The target is a YbaB/EbfC family nucleoid-associated protein from Phycisphaerales.

Target sequence: MLDSLKMAGTLAGLMKNKEGLKKAGERVKHRLSEIRVVGQAGAGAVRVTVDGKMHVHAVELMPALATHLTSDPAGRAMAESLIAEATNDAIGKAQVLAQKEIQKEAEALGLPAIPGLEGLLGS

Starting minibinder sequence: GDEERERRYYRELARLGREFLREWAKHADLVRRAKTGENPLTPAEARSLARFGRLPMKMLTHMFLS

This is the structural model for those sequences.
């Protein structure tokens, strides 16, 4: 059962605990930097690896696709489009995992589980 | 500097926290009904709950990542 008074008290207590908030932020940032997800496009012709902080770690192209980057304008445009698509796929996946890590830290700090938050985070 | 950044951090956290608590109070019944299923949400109520759902994550994102 949701308790508005408990939520307010917990949040107020967290805001008074500056050291605890700083440490929680560092824990979350560290865990996000360790996440690795792969987005893809073109049936795997492009694979992009990002972390939970949305940093891109790798872009991998199948050799046949890489040839298009130097060959003709239409082929280059297609390859560039697939790279963008794979990147957005990776970012979307990373955002879901980052939201889950943020929720886990909030729960560890005593914020009650928010049932709507679970569904609204797209878990 | 760092002191100014910290003041901005807590000012925004307080703003988001107040907004979250206000919306939490307004949506607590909707969340309970959605969880239990006894009183199905109208389409308008479901849209309101969906809009509300971004606010907790916005606050938490600021809390941990700003």
């Amino acid at each position: 059962m949701l308790d508005s008074l408990k939520m307010a008290g917990t949040l107020a207590g967290l805001m008074k605990n500056k050291e605890g908030l700083k440490k929680a932020g560092e824990r979350v940032k560290h865990r996000l930097s360790e996440i690795r997800v792969v987005g893809q496009a073109g049936a795997g012709a492009v694979r992009v690896t990002v972390d939970g902080k949305m940093h891109v770690h790798a872009v991998e192209l199948m050799p046949a696709l890489a040839t298009h980057l130097t060959s003709d304008p239409a082929g280059r445009a297609m390859a560039e489009s697939l790279i963008a698509e794979a990147t957005n796929d990776a970012i979307g996946k990373a955002q879901v995992l980052a939201q889950k890590e943020i929720q886990k830290e909030a729960e560890a700090l005593g914020l009650p589980a928010i049932p709507g938050l679970e569904g609204l985070l797209g878990s | 500097g760092d002191e100014e950044r910290e003041r901005r951090y807590y000012r925004e956290l307080a703003r988001l926290g107040r907004e979250f608590l206000r919306e939490w109070a307004k949506h607590a019944d909707l969340v309970r009904r959605a969880k239990t299923g006894e009183n199905p949400l109208t389409p308008a109520e479901a849209r309101s709950l969906a809009r509300f759902g971004r606010l907790p994550m916005k606050m938490l994102t600021h809390m941990f990542l700003s």

All structures and effects on binding here are computed, not measured, and reflect how a structure prediction model judges the interface.

## Variant 1

The starting design is the first template, the design to beat. Its Tyr10, in helix 1, packs against target Met15, Lys18 and Leu21. In helix 2, Gly53 grazes target Leu117 and Leu120, and Met59 rests on target Leu11. What follows from changing Tyr10 to Leu, Gly53 to Ser and Met59 to Tyr?

Result: Predicted binding is far weaker, with no reliable pose to inspect. A rigid ring may fit target Leu11 less well than flexible methionine, but the three substitutions cannot be separated.

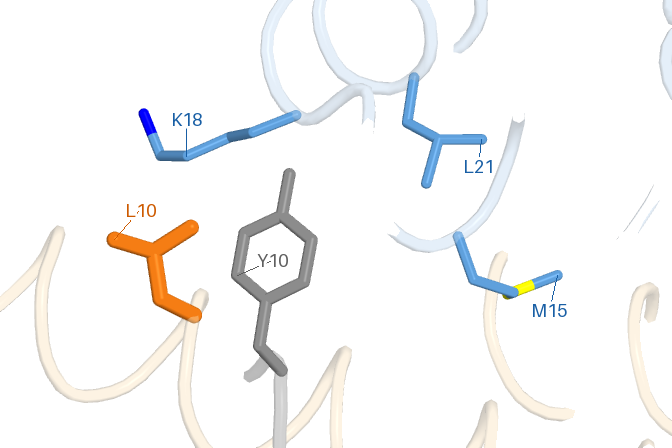
Tyr10 to Leu beside target Met15, Lys18 and Leu21, with the old side chain gray, the new one orange and target residues blue. Dashes in these pictures mark polar contacts in a single prediction; some don't hold up in repeat predictions, and the text doesn't count them.

## Variant 2

Along binder helix 1, Gly17 brushes target Leu11, Ala25 brushes target Ser4, and Ala28 has no steady partner. How does the design respond to Gly17 to Ala, Ala25 to Pro and Ala28 to Ile?

Result: It ranks better and becomes the template, carrying all three substitutions forward. Ala17 lightly touches target Leu11 and Met15, Pro25 stays near Ser4, and Ile28 just reaches Pro115. Binder Phe20 gains packing on target Leu11, while Trp24 trades target Ile114 for Asp3 and Pro115. Alanine may steady the helix and add nonpolar surface, though no substitution earns the credit alone.

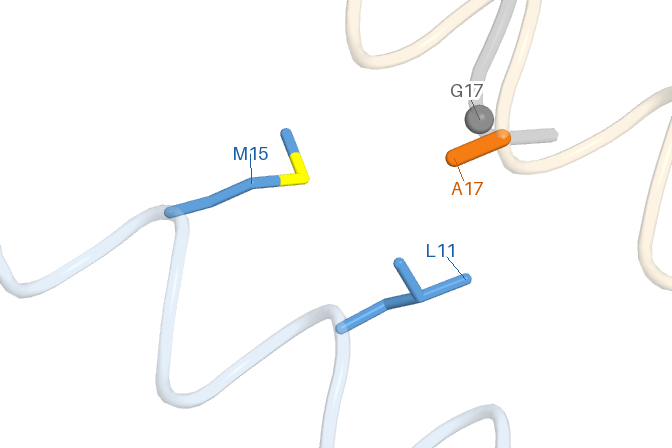
Gly17 to Ala beside target Leu11 and Met15.

## Variant 3

Binder Glu6 forms a salt bridge with target Lys18, Gly53 skims target Gly116, and Met57 lies against target Gln99, Ile102 and Leu117. What happens with Glu6 to Arg, Gly53 to Arg and Met57 to Gln?

Result: The combination is expected to reduce affinity. Arg6 loses the bridge, and although Arg53 packs on target Leu120, Gln57 only grazes target Gln99 and Leu121. Thinner nonpolar packing at 57, or a positive charge near the target's lysine, could contribute.

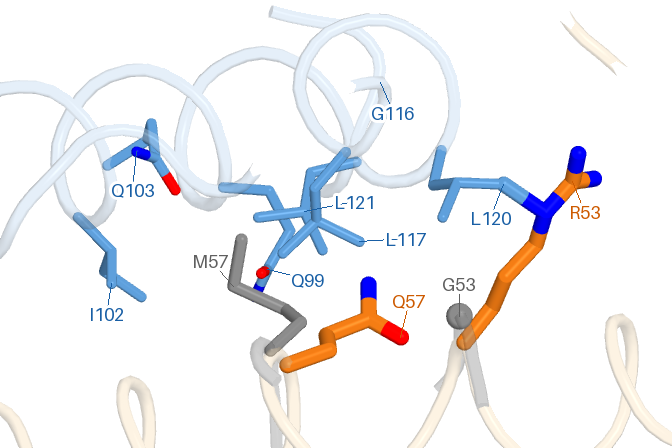
Met57 to Gln and Gly53 to Arg near target Gln99, Ile102, Leu117, Leu120 and Leu121.

## Variant 4

Trp24, in binder helix 1, spreads over target Asp3, Ser4, Met7 and Pro115, while Arg54 has no lasting contact. How do Trp24 to Arg and Arg54 to Ile fare?

Result: The variant ranks far worse and yields no dependable pose. Losing tryptophan is the likelier cause: arginine could pair with target Asp3, but is a poor replacement for a broad ring against methionine and proline.

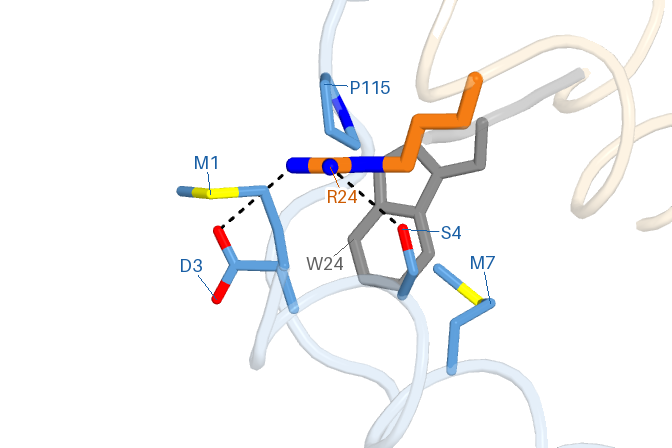
Trp24 to Arg near target Asp3, Ser4, Met7 and Pro115.

## Variant 5

Binder Leu13 packs on target Met15. Phe64, late in helix 2, sits between target helices, among Ala24, Val28, Ile102, Glu105, Ala106 and Leu109. What comes of Leu13 to Ser with Phe64 to Trp?

Result: Predicted binding is much weaker, and the complex cannot be placed with confidence. Serine offers little to cover a methionine, and tryptophan may be a tight fit, but their shares are unknown.

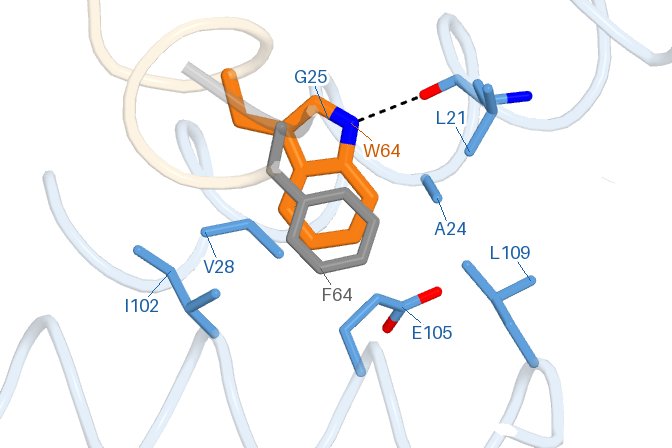
Phe64 to Trp among target Ala24, Val28, Ile102, Glu105 and Leu109.

## Variant 6

With binder Leu13 on target Met15, Ile28 just touching target Pro115 and Phe64 in its pocket, what is the effect of Leu13 to Phe, Ile28 to Lys and Phe64 to Gln?

Result: This ranks far worse, and the binder shifts position. Phe13 packs on target Leu14, Met15 and Leu21, Lys28 brushes Met1 and Asp3, and Gln64 moves to Gly25 and Lys29. The salt bridge from binder Glu6 disappears. Polar glutamine probably cannot anchor helix 2 in the largely nonpolar pocket.

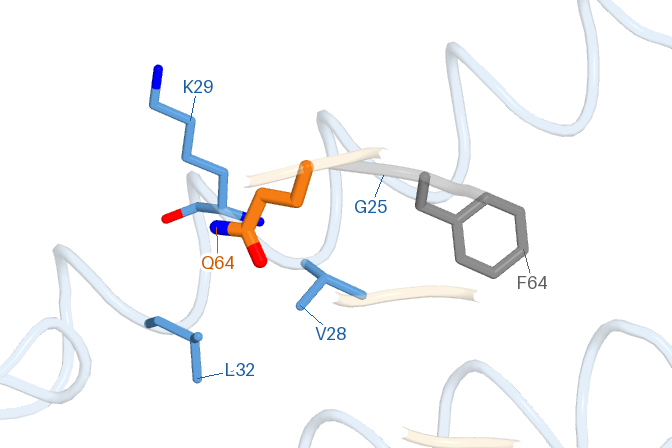
Phe64 to Gln near target Gly25, Val28, Lys29 and Leu32, with the old binder overlaid on the variant's pose.

## Variant 7

In binder helix 1, Glu6 pairs with target Lys18, Phe20 covers target Met7, Leu11 and Ile114, and Lys35 pairs with target Glu118. Where do Glu6 to Asn, Phe20 to Arg and Lys35 to Arg lead?

Result: They are expected to reduce affinity sharply, and no trustworthy pose emerges. Arg20 is the main suspect, since it would put a charge against hydrophobic side chains, whereas Arg35 keeps the charge already there.

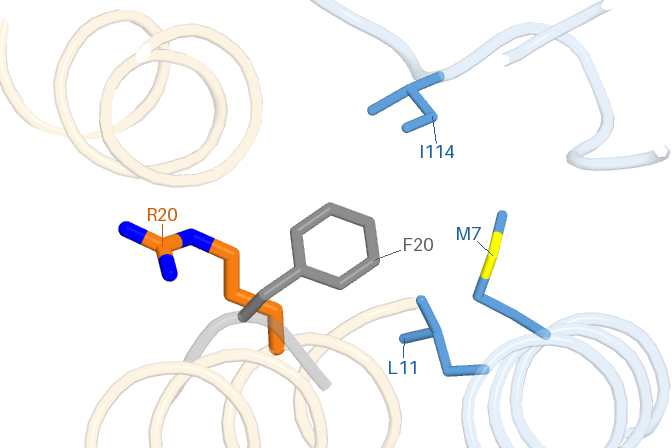
Phe20 to Arg near target Met7, Leu11 and Ile114, overlaid on the template's pose.

## Variant 8

Binder Leu21 nestles against target Met7, Ala8 and Leu11, Phe64 fills the pocket by target Val28 and Ile102, and the terminal Ser66 brushes target Lys29. What do Leu21 to Phe, Phe64 to Leu and Ser66 to Ala do together?

Result: The design ranks far worse, with no credible pose. Both packing positions remain hydrophobic, so shape may be the issue: phenylalanine could crowd position 21, and leucine could underfill the pocket.

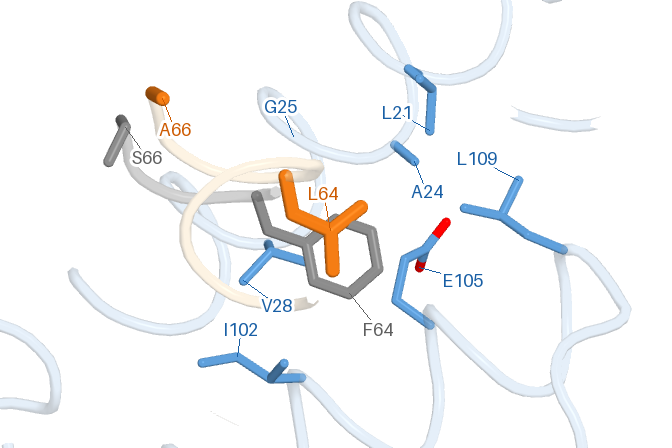
Phe64 to Leu and Ser66 to Ala, with target Ala24, Val28, Ile102 and Leu109.

## Variant 9

Binder Ile28 lies at the edge of target Pro115, and Leu60, within helix 2, presses on target Ile102, Ala106 and Leu117. How does the interface take Ile28 to Tyr and Leu60 to Pro?

Result: Predicted binding is far weaker, and the pose is unresolved. Proline lacks a backbone hydrogen-bond donor, so here it plausibly distorts the helix presenting binder Met57 and Phe64, besides giving up leucine's packing.

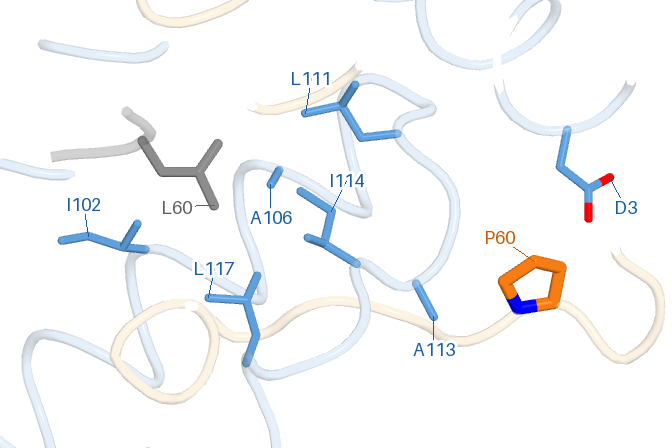
Leu60 to Pro near target Ile102, Ala106 and Leu117, overlaid on the template's pose.

## Variant 10

Binder Glu19 has no steady partner, and Pro56, in helix 2, rests on Ile114 in a target loop. What changes with Glu19 to Ala and Pro56 to Tyr?

Result: The pair is expected to enhance affinity, and both substitutions enter the template. Tyr56 packs on target Pro112, Ile114 and Leu117 and hydrogen-bonds to the Pro112 backbone. Binder Trp24 leaves target Asp3 and Ser4 for Met1, Pro112 and a hydrogen bond to the Leu2 backbone. Ala19 still touches nothing consistently, so tyrosine is the likelier contributor, through its ring, its hydroxyl or the removal of a helix-straining proline.

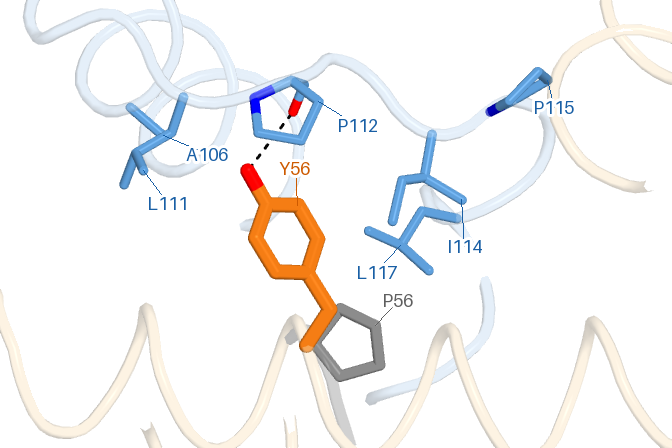
Pro56 to Tyr beside target Pro112, Ile114 and Leu117.

## Variant 11

In binder helix 2, Phe52 contacts target Ile114 and Met59 contacts target Leu11. What is the outcome of Phe52 to Trp and Met59 to Glu?

Result: The variant ranks far worse, and no convincing pose is found. Glutamate would set a charge against leucine, and tryptophan may crowd the loop. Together with variant 1, this hints that position 59 prefers a flexible nonpolar side chain, though it never changes alone.

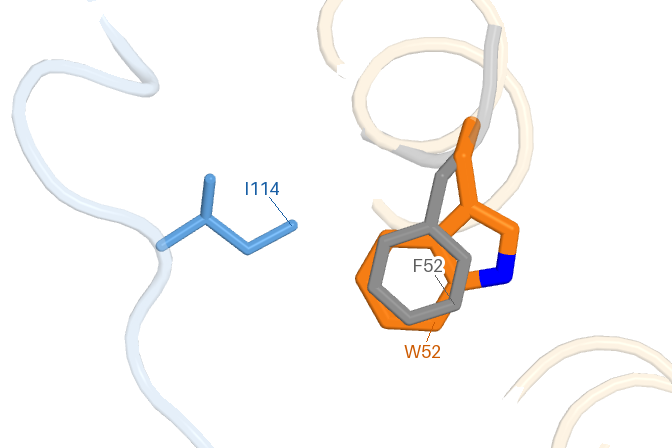
Phe52 to Trp beside target Ile114.

## Variant 12

Binder Gly53 skims target Leu117 and Leu120, Phe64 occupies its pocket, and Leu65 packs on target Val28, Lys29 and Leu32. How do Gly53 to Gln, Phe64 to Trp and Leu65 to Glu compare?

Result: Predicted binding is weaker. Trp64 keeps the pocket contacts and hydrogen-bonds to the backbone of target Ile102, so tryptophan can fit. Gln53 packs on target Ile114 and Gly116, but Glu65 barely reaches Lys29, and binder Met57 loses target Leu117 and Leu121. The lost nonpolar packing may outweigh the gains.

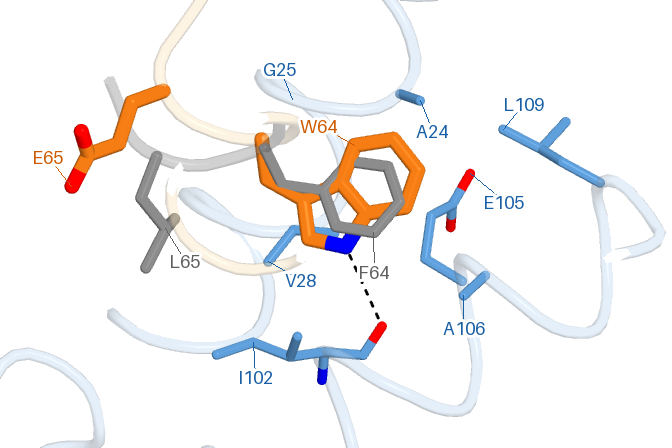
Phe64 to Trp and Leu65 to Glu, with target Ala24, Val28, Ile102 and Leu109.

## Variant 13

Binder Tyr10 lies across target Met15, Lys18 and Leu21, Ile28 now packs on target Met1, and Lys58 has no regular contact. What results from Tyr10 to Leu, Ile28 to Arg and Lys58 to Arg?

Result: The ranking is about the same, so the template stays. Leu10 only grazes target Met15, and Arg58 finds no partner. Arg28 forms a salt bridge with target Asp3, to which binder Trp24 also hydrogen-bonds, perhaps offsetting lost packing. Leu10 being tolerated here points suspicion in variant 1 toward Ser53 or Tyr59.

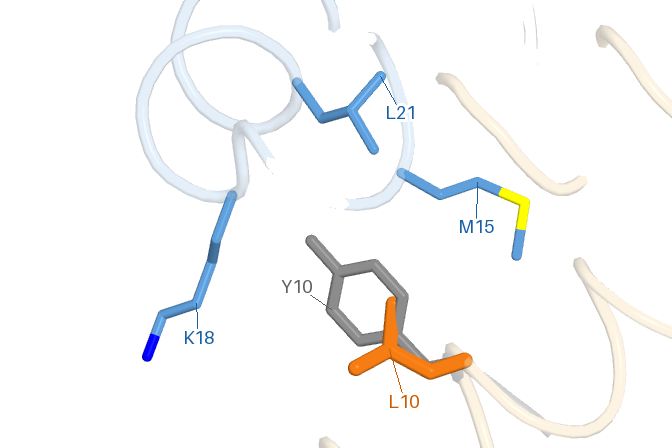
Tyr10 to Leu beside target Met15, Lys18 and Leu21.

## Variant 14

Binder Tyr56 hydrogen-bonds to target Pro112, Met57 touches target Gln99, Ile102, Leu117 and Leu121, and Leu60 meets target Ile102 and Ala106. What about Tyr56 to Ile, Met57 to Asn and Leu60 to Tyr?

Result: Predicted binding is essentially unchanged, and none is kept. Ile56 retains only target Ile114, and Asn57 only Leu121. Tyr60, however, keeps leucine's contacts, adds target Leu111 and takes over the hydrogen bond to the Pro112 backbone. A tyrosine one helical turn along apparently can do a similar job.

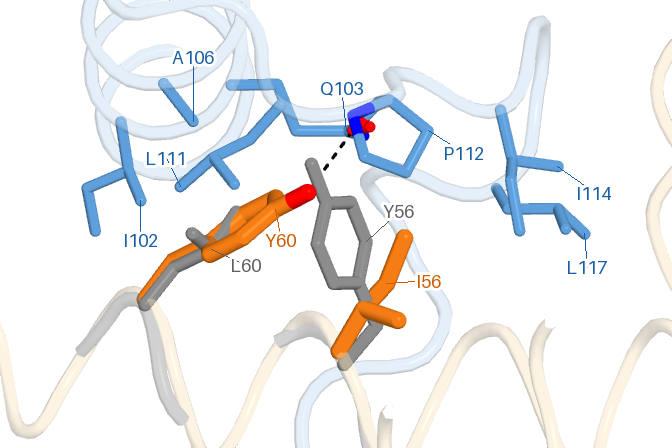
Leu60 to Tyr and Tyr56 to Ile near target Ile102, Ala106, Leu111, Pro112 and Ile114.

## Variant 15

Binder Ala14 just touches target Met15, while Leu21 packs on target Met7, Ala8 and Leu11. What effect do Ala14 to Arg and Leu21 to Val have?

Result: The variant ranks level with the template and is set aside. Arg14 packs on target Met15. Val21 gives up target Leu11 but keeps Met7 and Ala8, adding packing and a backbone hydrogen bond with Ser4. This site seems to accept a smaller aliphatic residue.

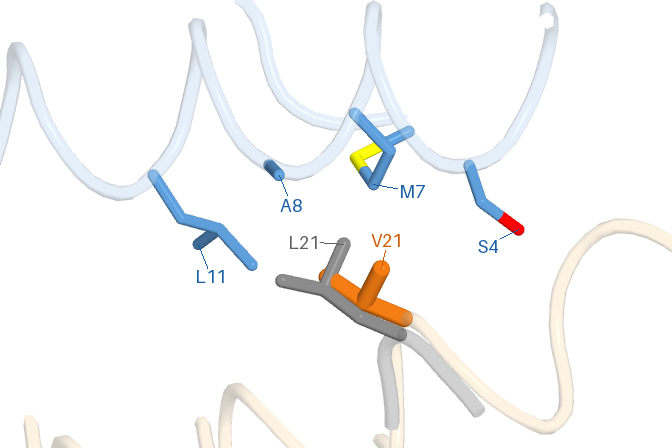
Leu21 to Val near target Ser4, Met7, Ala8 and Leu11.

## Variant 16

Binder Glu6 makes its salt bridge to target Lys18, and Leu65 leans on target Val28, Lys29 and Leu32. How do Glu6 to Ser and Leu65 to Ile perform?

Result: Little change in affinity is expected, and the template stands. Ser6 has no steady contact, and Ile65 touches the same target patch, plus Ile102, only lightly. The bridge therefore looks dispensable, which suggests that its loss alone does not explain variants 3 and 7.

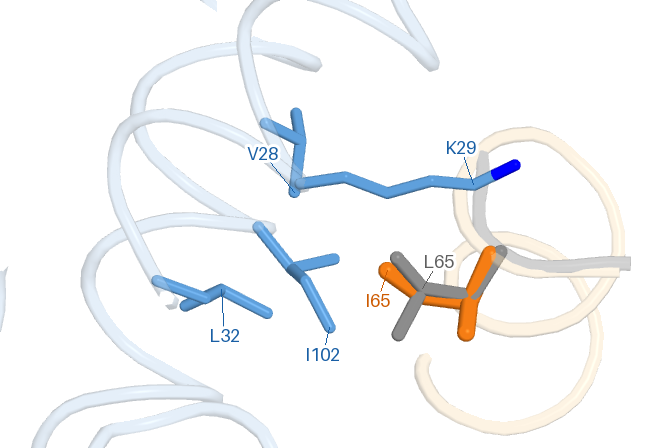
Leu65 to Ile near target Val28, Lys29, Leu32 and Ile102.

## Variant 17

Binder Thr61 grazes target Ile102, beside the pocket holding Phe64. What happens on changing Thr61 to Tyr and Phe64 to Arg?

Result: Predicted binding is far weaker. Tyr61 makes no lasting contact, Arg64 merely brushes target Leu21 and Gly25, and binder Tyr10 loses target Met15 and Leu21. Burying a charge is costly, which probably keeps arginine out of the pocket despite nearby target Glu105.

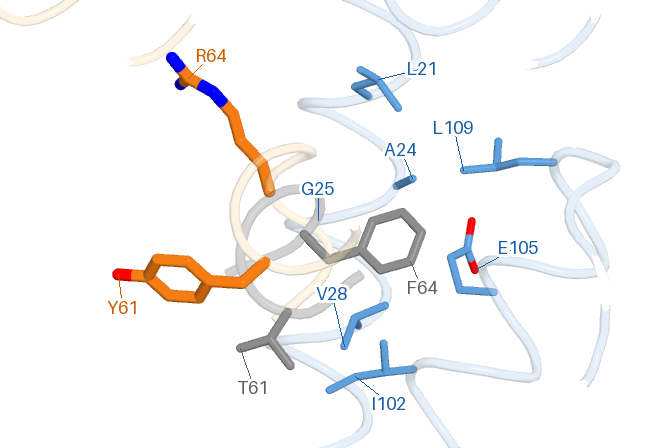
Phe64 to Arg and Thr61 to Tyr near target Leu21, Gly25, Val28, Ile102 and Glu105.

## Variant 18

Binder Trp24 holds target Met1, Leu2, Met7 and Pro112, Met57 spans target Gln99, Ile102, Leu117 and Leu121, and Phe64 sits in its pocket. How do Trp24 to Ser, Met57 to Thr and Phe64 to His fare?

Result: This variant ranks far worse. Ser24 scarcely touches target Ser4, Thr57 keeps only Gln99, and His64 only Val28 and Glu105. Each side chain is smaller and more polar, so lost hydrophobic burial on both helices is the likely reason.

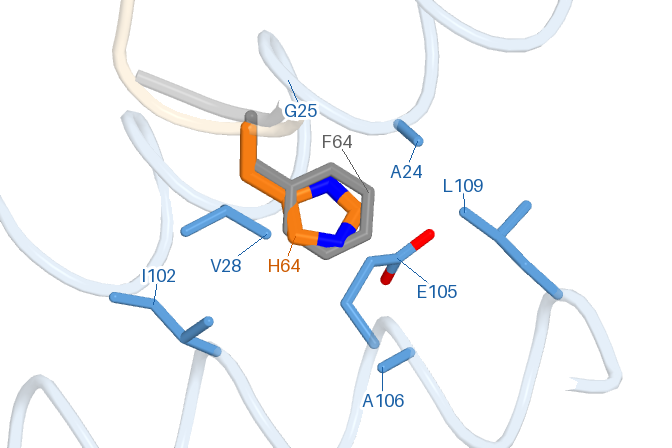
Phe64 to His among target Ala24, Val28, Ile102, Glu105 and Leu109.

## What this target wants

The best design is variant 10, which carries Gly17 to Ala, Glu19 to Ala, Ala25 to Pro, Ala28 to Ile and Pro56 to Tyr. It ranks far better than the start, with a confidently predicted interface.

Final sequence: GDEERERRYYRELARLARAFLREWPKHIDLVRRAKTGENPLTPAEARSLARFGRLYMKMLTHMFLS

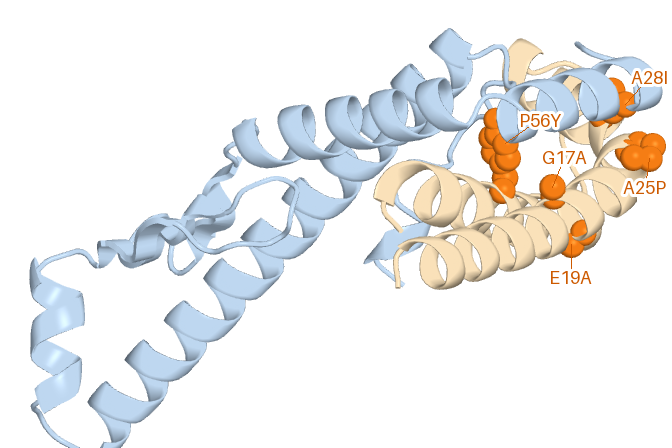
The final complex, with the target pale blue, the binder pale orange and side chains that differ from the start as orange spheres.

The predictions favor broad nonpolar packing from both binder helices, though every inference rests on grouped substitutions. On helix 1, they favor Phe20 over target Met7 and Leu11, leucine or valine at 21, Trp24 against the target's N-terminus and Pro112, and Leu13 on target Met15.

On helix 2, they favor Phe64 in the pocket around target Val28, Ile102 and Leu109, flanked by methionine at 59 and leucine or isoleucine at 65. A tyrosine at 56 or 60 can pack against the target loop and hydrogen-bond to its Pro112 backbone. Met57 adds packing but appears replaceable alongside Tyr60.

Binder positions 6, 10, 14, 28 and 58 show some latitude. The predictions argue against charged or small polar residues at 20, 24, 59 and 64, glutamate at 65, proline at 60 and extra bulk at 21 or 52, and every variant that replaces Gly53 ranks worse.